The chemical problem at this site was its mixed character: helices presenting aliphatic and aromatic side chains, interspersed with hydroxyl groups and charges of both signs. A binder had to cover the greasy surface while compensating any polar groups it took out of water. The target was a twin-arginine translocation pathway signal protein from the FCB group.

Target sequence: MMNRREVLLLLAGTAAVPDRLLAIGRTVHQRVRAGTLSALNPHQNETVATIAELIIPKTDTAGAREAGVPAFIDVMVADWGDDDQRKMFTAGLANVGERARGMFGREFIGCSAAQQTQILTDLDAELARLRDTKADTSKNFFNAMKWLTLTGYYTSEVGATTELHYRVVPGRYEPCYPLEP

Starting minibinder, 93 residues: DEDEDLDEDELEAIDIQTQSLTPLVLYDLKNNPDSLTPEELDEMLEEMGFSEEDRKEIVEVYKELKKNGMPPSDKKKFRKAVKKAFKDLFKNR

Folding the sequences together gives this model.
Amino acid sequence: MMNRREVLLLLAGTAAVPDRLLAIGRTVHQRVRAGTLSALNPHQNETVATIAELIIPKTDTAGAREAGVPAFIDVMVADWGDDDQRKMFTAGLANVGERARGMFGREFIGCSAAQQTQILTDLDAELARLRDTKADTSKNFFNAMKWLTLTGYYTSEVGATTELHYRVVPGRYEPCYPLEP
Amino acid sequence: DEDEDLDEDELEAIDIQTQSLTPLVLYDLKNNPDSLTPEELDEMLEEMGFSEEDRKEIVEVYKELKKNGMPPSDKKKFRKAVKKAFKDLFKNR
Repeated sequence: MMNRREVLLLLAGTAAVPDRLLAIGRTVHQRVRAGTLSALNPHQNETVATIAELIIPKTDTAGAREAGVPAFIDVMVADWGDDDQRKMFTAGLANVGERARGMFGREFIGCSAAQQTQILTDLDAELARLRDTKADTSKNFFNAMKWLTLTGYYTSEVGATTELHYRVVPGRYEPCYPLEP
Repeated sequence: DEDEDLDEDELEAIDIQTQSLTPLVLYDLKNNPDSLTPEELDEMLEEMGFSEEDRKEIVEVYKELKKNGMPPSDKKKFRKAVKKAFKDLFKNR
């Protein structure tokens, strides 16, 4: 029987992902370099990049920004989803900004790492409540951010060859925490 | 009923893996429609450990997606077939 960690690594890990699926992910990354159409404006892209780097931060190995995750997400949002999924994603990005202004009087990208982490912690707690109540998570913004970030990272050239520094907590993913402010 | 037997960590893993596999396959079908044949998809799913029954359902919906031009209803069917396959994988392993 595959344990929970082994199942999670099947699509998000490096060595367990089928070569064909990795090849598909690499084509997404190649279109990024070719200058494909963008679904997100520059501010939205920077918000995504900031969140993605908080999920997979730079350490002794590359973080999400260096792996090309923000541009991967932009391409995927443009081509993967329908209008409702794009609206959900962009509304979620706007909501991150609204939270930052409401809680800290700043734009999200201008908040400290601790403030940004607080907002993401709140979003993750809301997502957990949806799972606790068996509600549909397929339209939850933070759920989308997490799987897009993990997929973009582990299908990138950097992520596919790098040992994991994103740890799975016993029985689940270990959340990526920024370094202490 | 089967959802009642899965804990929170298993449900999260199913969410993540369904959402990782499904969008990549749909992206590929949209942008490179001839690159992944139904037979190649079946082989990939077998590598991942899915049962023959679940692979047949996913592949059948994949063929419908190609035939029908990827309407939202067929995309939803595909996502559901993939989700079911991951649920079965956790239970049957």

All structures and binding outcomes here were computed, and none was measured. The binder lay against the target mainly through helix 1, with further contacts from helix 2 and the loop between them. Each mutant was compared with the parent sequence, meaning the best design up to that point.

## Mutant 1: positions 13, 23 and 31

Three helix 1 substitutions, A to E at position 13, P to G at position 23 and N to H at position 31, gave a large predicted gain. E13 reached target L10, where alanine had no steady partner. P23 had rested against target W80 and W147, whereas glycine only grazed them. H31 kept the asparagine's hydrogen bond to target R31 and added packing against R31 and D79.

Binder I16 also settled onto target K146 and W147, suggesting that the helix seated better, although this mutant alone could not apportion the credit. All three substitutions were carried forward.

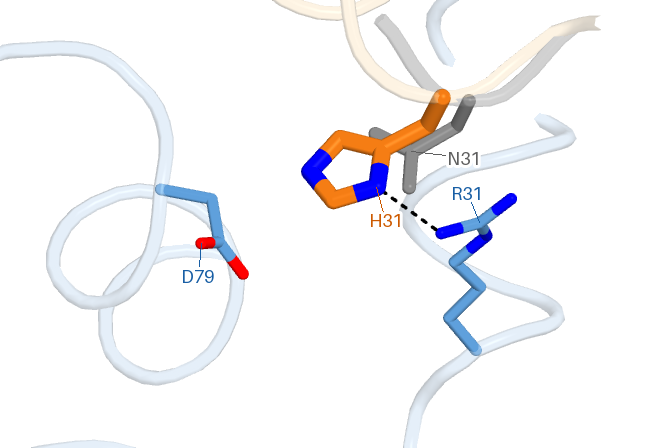
N to H at position 31 beside target R31 and D79, with the old side chain gray, the new one orange and target residues blue. The close-ups each come from a single predicted structure, whose polar contacts are dashed; a bond that most other predictions lack is treated as absent in the text.

## Mutant 2: position 20

S to A at position 20, in helix 1, was predicted to be strongly deleterious. The serine had hydrogen-bonded to target T151 and Y154. Alanine offered only nonpolar contact with target W147 and T151, and the binder shifted. The serine hydroxyl probably held the helix in register by pairing with polar groups in otherwise greasy surroundings.

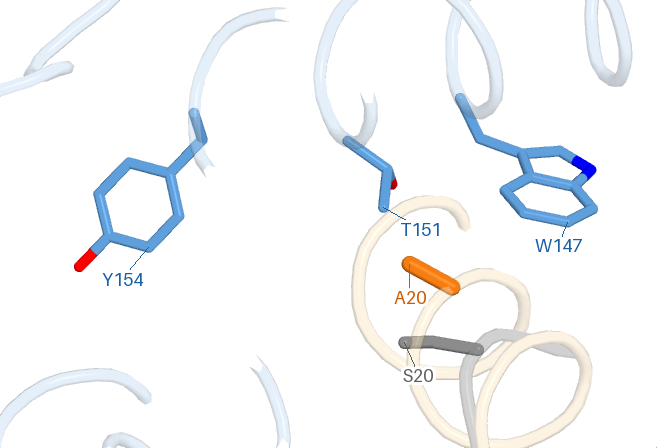
S to A at position 20, with target W147, T151 and Y154.

## Mutant 3: positions 15, 19 and 47

With D to E at position 15, Q to D at position 19 and E to L at position 47, predicted binding was unchanged. E15 preserved the salt bridge to target R131 and the hydrogen bond to T137. Position 19 traded a hydrogen bond with the target's S138 backbone for one with N143, while staying against W147. In helix 2, position 47 left target P18 and merely brushed A16. The polar contacts were largely kept or replaced, which may explain the tie. The parent sequence was retained.

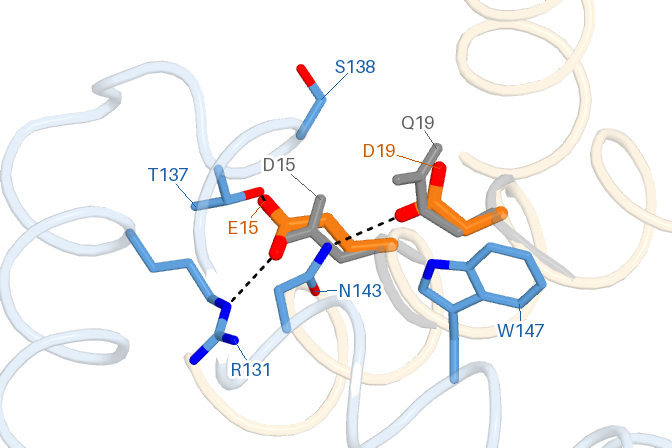
D to E at position 15 and Q to D at position 19, with target R131, T137, S138, N143 and W147.

## Mutant 4: positions 12, 13 and 79

E to Q at position 12, E to V at position 13 and R to N at position 79 were together predicted to be neutral. Q12 turned a salt bridge with target K146 into a hydrogen bond, but also removed a negative charge near target D124, plausibly an even trade. Valine touched target L10 as glutamate had, while N79 in helix 4 lost most of the arginine's contact with target S138. None was kept.

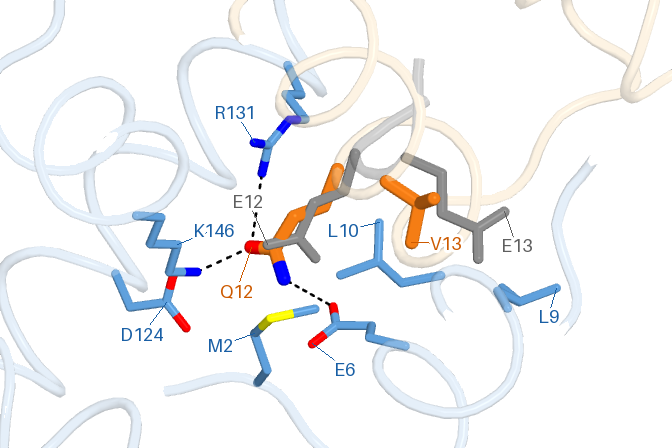
E to Q at position 12 and E to V at position 13, with target residues including L10, D124, R131 and K146.

## Mutant 5: position 20

S to M at position 20 made a far poorer predicted binder. The complex could not be modelled reliably, so there were no new contacts to read. Methionine lacked the hydroxyl that had engaged target T151 and Y154, and may also have been too long for the space.

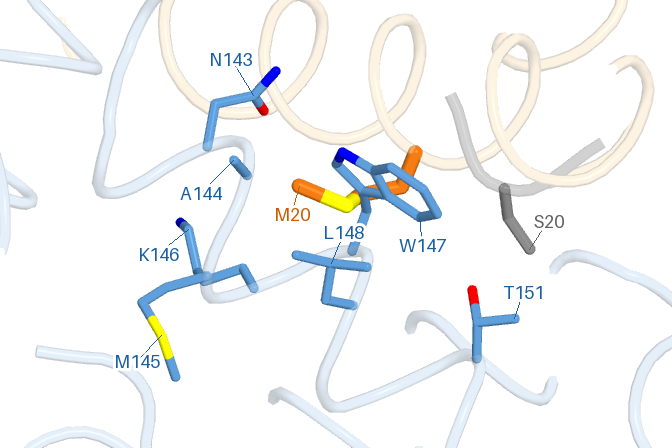
S to M at position 20, overlaid on the parent pose near target K146, W147 and T151.

## Mutant 6: position 23

G to P at position 23, restoring the starting residue, caused a large predicted loss. Proline again pressed against target W80 and W147, but binder I16 came off target K146 and W147, and binder Q19 lost its bond to the target's S138 backbone. This reversal isolated glycine as a contributor to the gain in mutant 1. Proline's ring and missing backbone NH may have hindered the seating of the helix.

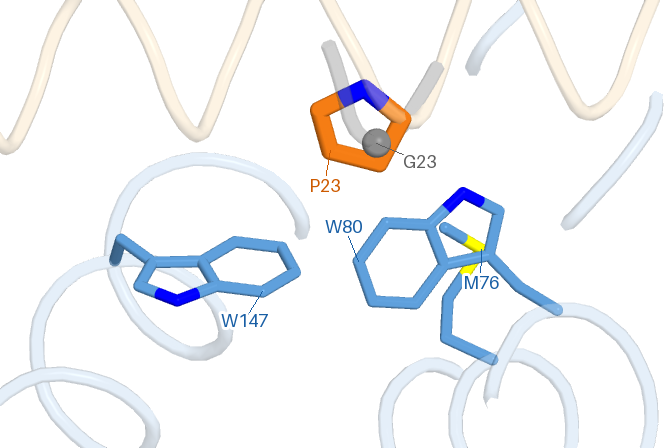
G to P at position 23, with target M76, W80 and W147.

## Mutant 7: positions 19, 24 and 75

Combining Q to M at position 19, L to Y at position 24 and K to F at position 75 sharply reduced predicted binding. L24 had nestled among target L21, I24 and T151. Tyrosine reached further, to G25, V28 and F72, and hydrogen-bonded to T155 and the T151 backbone. M19 gave up the bond to target S138 and lay against W80 and W147, while position 75 in helix 4 remained marginal.

Despite the added contacts, the binder moved and its K30 lost a salt bridge to target D79. The larger ring may have wedged the helix aside, but its effect was not isolated.

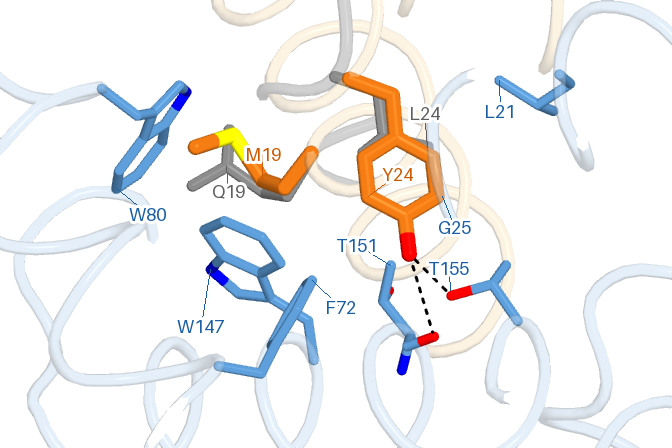
L to Y at position 24 and Q to M at position 19, with target L21, G25, F72, W80, W147, T151 and T155.

## Mutant 8: position 3

D to E at position 3 left predicted binding essentially unchanged and was not adopted. The aspartate, in the N-terminal loop, had touched target K134, whereas glutamate found no steady partner. That peripheral contact apparently counted for little.

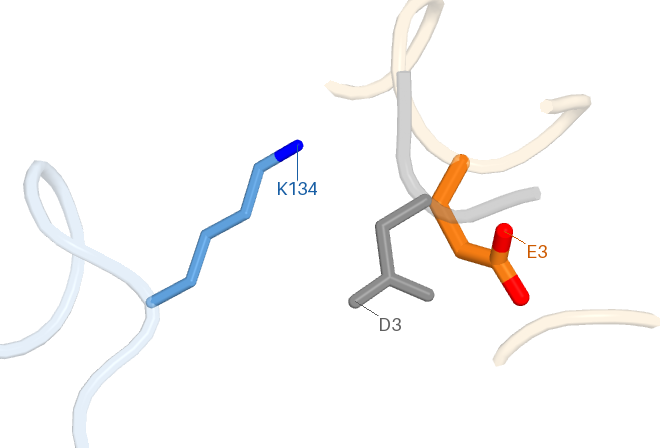
D to E at position 3, with target K134.

## Mutant 9: position 15

D to Q at position 15 was predicted to be highly deleterious. The salt bridge to target R131 and hydrogen bond to T137 disappeared, leaving glutamine skimming T137, S138 and N143 in a shifted complex. Since glutamate had been tolerated in mutant 3, negative charge seemed to matter more here than side-chain length.

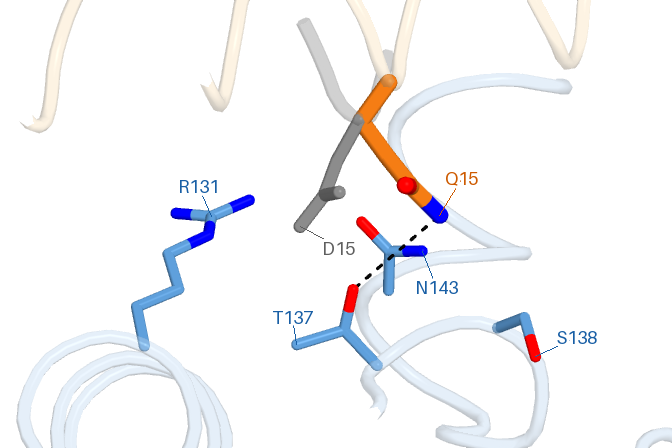
D to Q at position 15, with target R131, T137, S138 and N143.

## Mutant 10: position 23

After G to V at position 23, predicted binding was reduced. Valine made fuller contact with target M76, W80 and W147, but binder Q19 lost its bond to target S138 and binder H31 no longer packed against target R31. As with proline, filling this space seemed to cost contacts elsewhere along the helix.

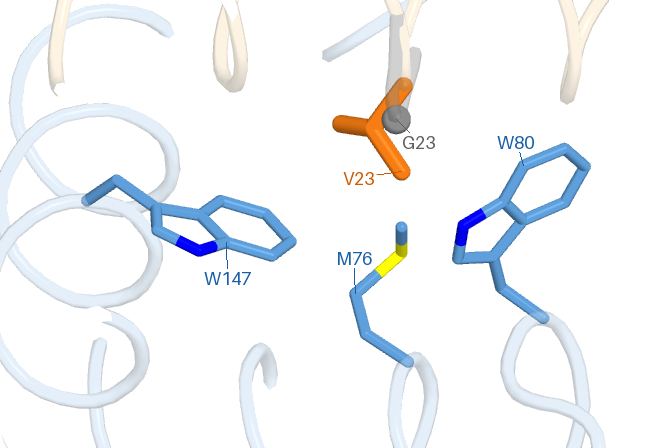
G to V at position 23, with target M76, W80 and W147.

## Mutant 11: position 27

Y to F at position 27, in helix 1, was predicted to be beneficial. Both rings lay against target V28, R31, V75, M76 and D79, so the contacts did not explain the difference. One possibility was that the tyrosine hydroxyl, which had no hydrogen bond to the target in the parent sequence, was costly to desolvate. F27 joined the parent sequence.

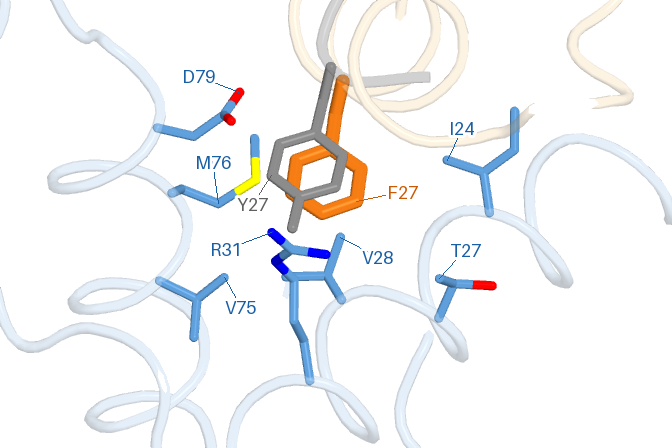
Y to F at position 27, with target residues including V28, R31, V75, M76 and D79.

## Mutant 12: positions 12, 24 and 28

E to W at position 12, L to I at position 24 and D to L at position 28 produced a large predicted loss. In the parent, E12 had paired with target K146, and both L24 and D28 had touched target I24. No dependable binding geometry emerged for the mutant, so the effects of removing two acids and changing the branching at position 24 could not be separated.

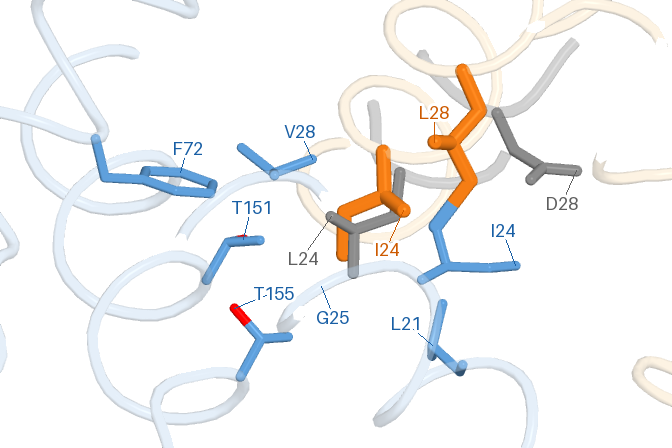
L to I at position 24 and D to L at position 28, with target residues including L21, I24 and T151.

## Mutant 13: positions 10, 17 and 27

The mutant carrying E to Y at position 10, Q to L at position 17 and F to K at position 27 was a poorer predicted binder. Position 10 made no steady contact either way, and L17 lost the glutamine's contact with target A12. K27 formed a salt bridge with target D79, but sat near the positive R31 and no longer covered V75. Binder K30 also lost its own bridge to D79. This patch probably preferred a neutral ring, though the other substitutions may have contributed.

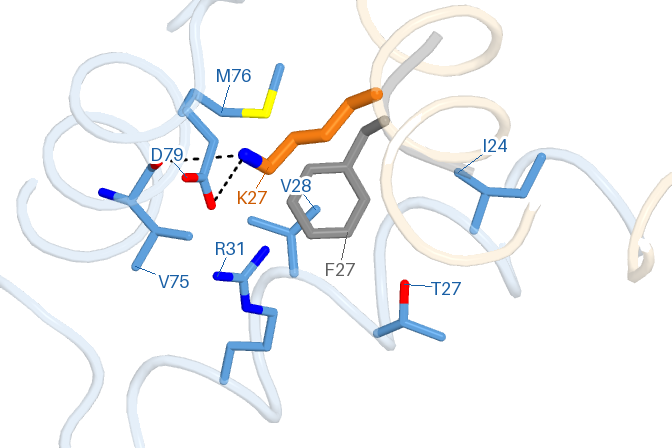
F to K at position 27, with target residues including V28, R31, V75, M76 and D79.

## Mutant 14: position 30

K to A at position 30 greatly reduced predicted binding. The lysine had gripped target D79 through both a salt bridge and a hydrogen bond to its backbone. Alanine made neither, and the binder shifted, suggesting that K30 tethered this end of helix 1.

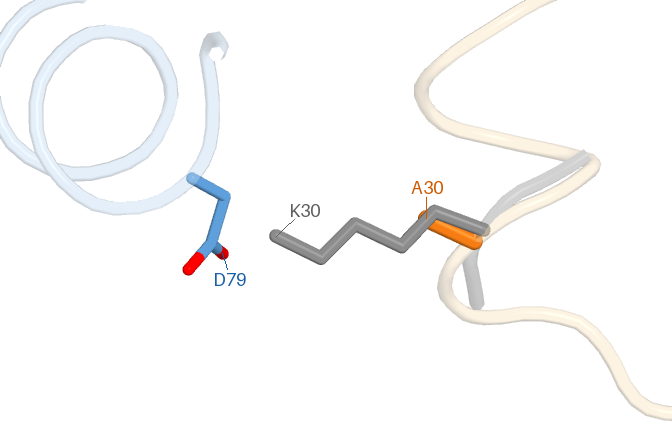
K to A at position 30, with target D79.

## Mutant 15: positions 3, 17 and 24

D to S at position 3, Q to R at position 17 and L to I at position 24 yielded a much poorer predicted binder. Position 3 stayed peripheral, and R17 exchanged contact with target A12 for hydrogen bonds to the L9 and L10 backbone. Isoleucine touched the same target residues as leucine, yet binder K30 lost its salt bridge to target D79. That loss may have mattered, but could not be traced to one substitution.

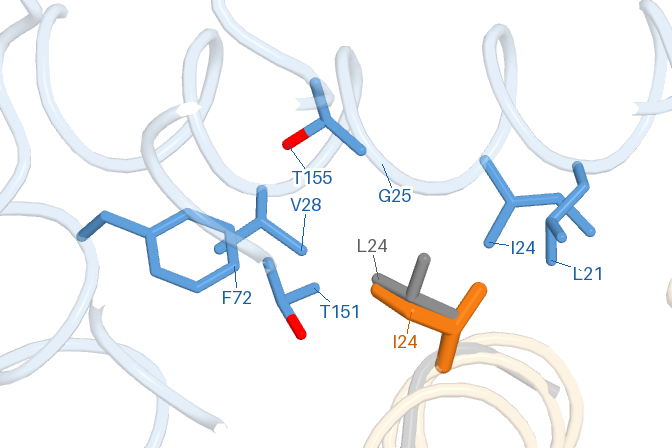
L to I at position 24, with target residues including L21, I24 and T151.

## Mutant 16: position 20

S to A at position 20, now in the F27 background, was again predicted to be strongly deleterious. The hydrogen bonds to target T151 and Y154 vanished, the binder moved, and alanine hardly reached W147 and T151. The repeat strengthened the case for the hydroxyl.

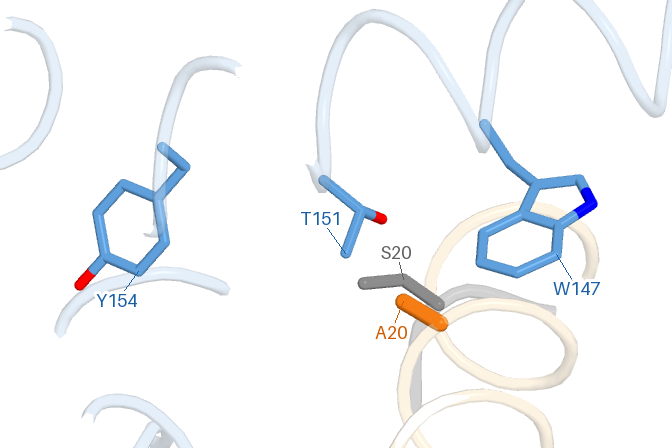
S to A at position 20, with target W147, T151 and Y154.

## Mutant 17: positions 12, 23 and 35

E to W at position 12, G to Y at position 23 and S to E at position 35 brought a large predicted loss. W12 spread across target M2, L10, R131 and K146 but forfeited the K146 salt bridge. Y23 leaned on target W80 and W147, where glycine had made little contact, and binder F27 came away from target V75. In the loop, position 35 went from brushing target R20 to bonding with it through the binder backbone. Crowding at position 23 would fit the earlier mutants, although the cause was not isolated.

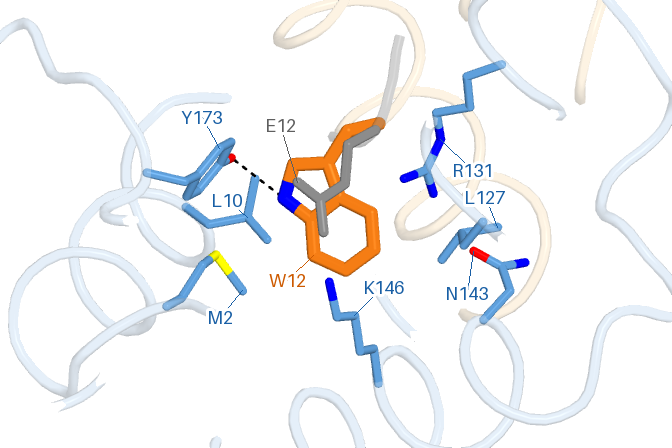
E to W at position 12, with target residues including M2, L10, R131 and K146.

## The resulting design

The best design was mutant 11, a far better predicted binder than the start, with a confidently modelled interface. It carried A to E at position 13, P to G at position 23, Y to F at position 27 and N to H at position 31.

Final sequence: DEDEDLDEDELEEIDIQTQSLTGLVLFDLKHNPDSLTPEELDEMLEEMGFSEEDRKEIVEVYKELKKNGMPPSDKKKFRKAVKKAFKDLFKNR

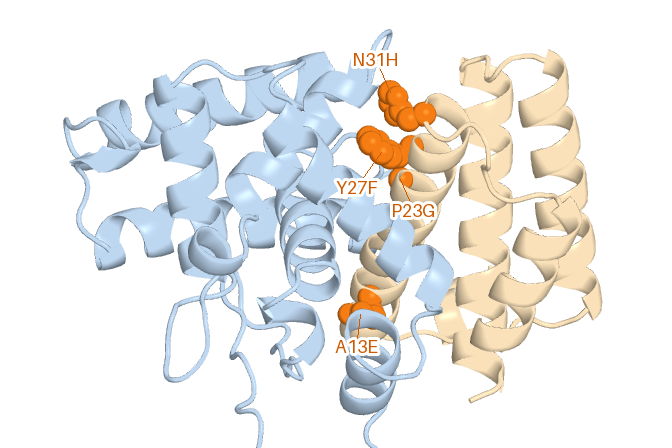
The whole final complex, with the target pale blue, the binder pale orange and side chains differing from the start as orange spheres.

The predictions favored a binder helix secured by three polar anchors: an acid at position 15 for target R131, serine at position 20 for target T151 and Y154, and lysine at position 30 for target D79. Between these they favored glycine at position 23, facing target M76 and W147, and phenylalanine over tyrosine at position 27. Binder I16, L21 and L24 supplied nonpolar packing, helped by M44 and M48 on target P18, while H31 engaged target R31 and D79. None of these was tested alone, although every mutant that replaced L24 was a much poorer predicted binder.

Binder position 3 tolerated a conservative change, and positions 12, 13, 19, 47 and 79 accepted certain substitutions in combination. The predictions argued against stripping the anchors of their charge or hydroxyl, placing proline or bulk at position 23, and assuming that a larger side chain would help simply because it touched more of the target.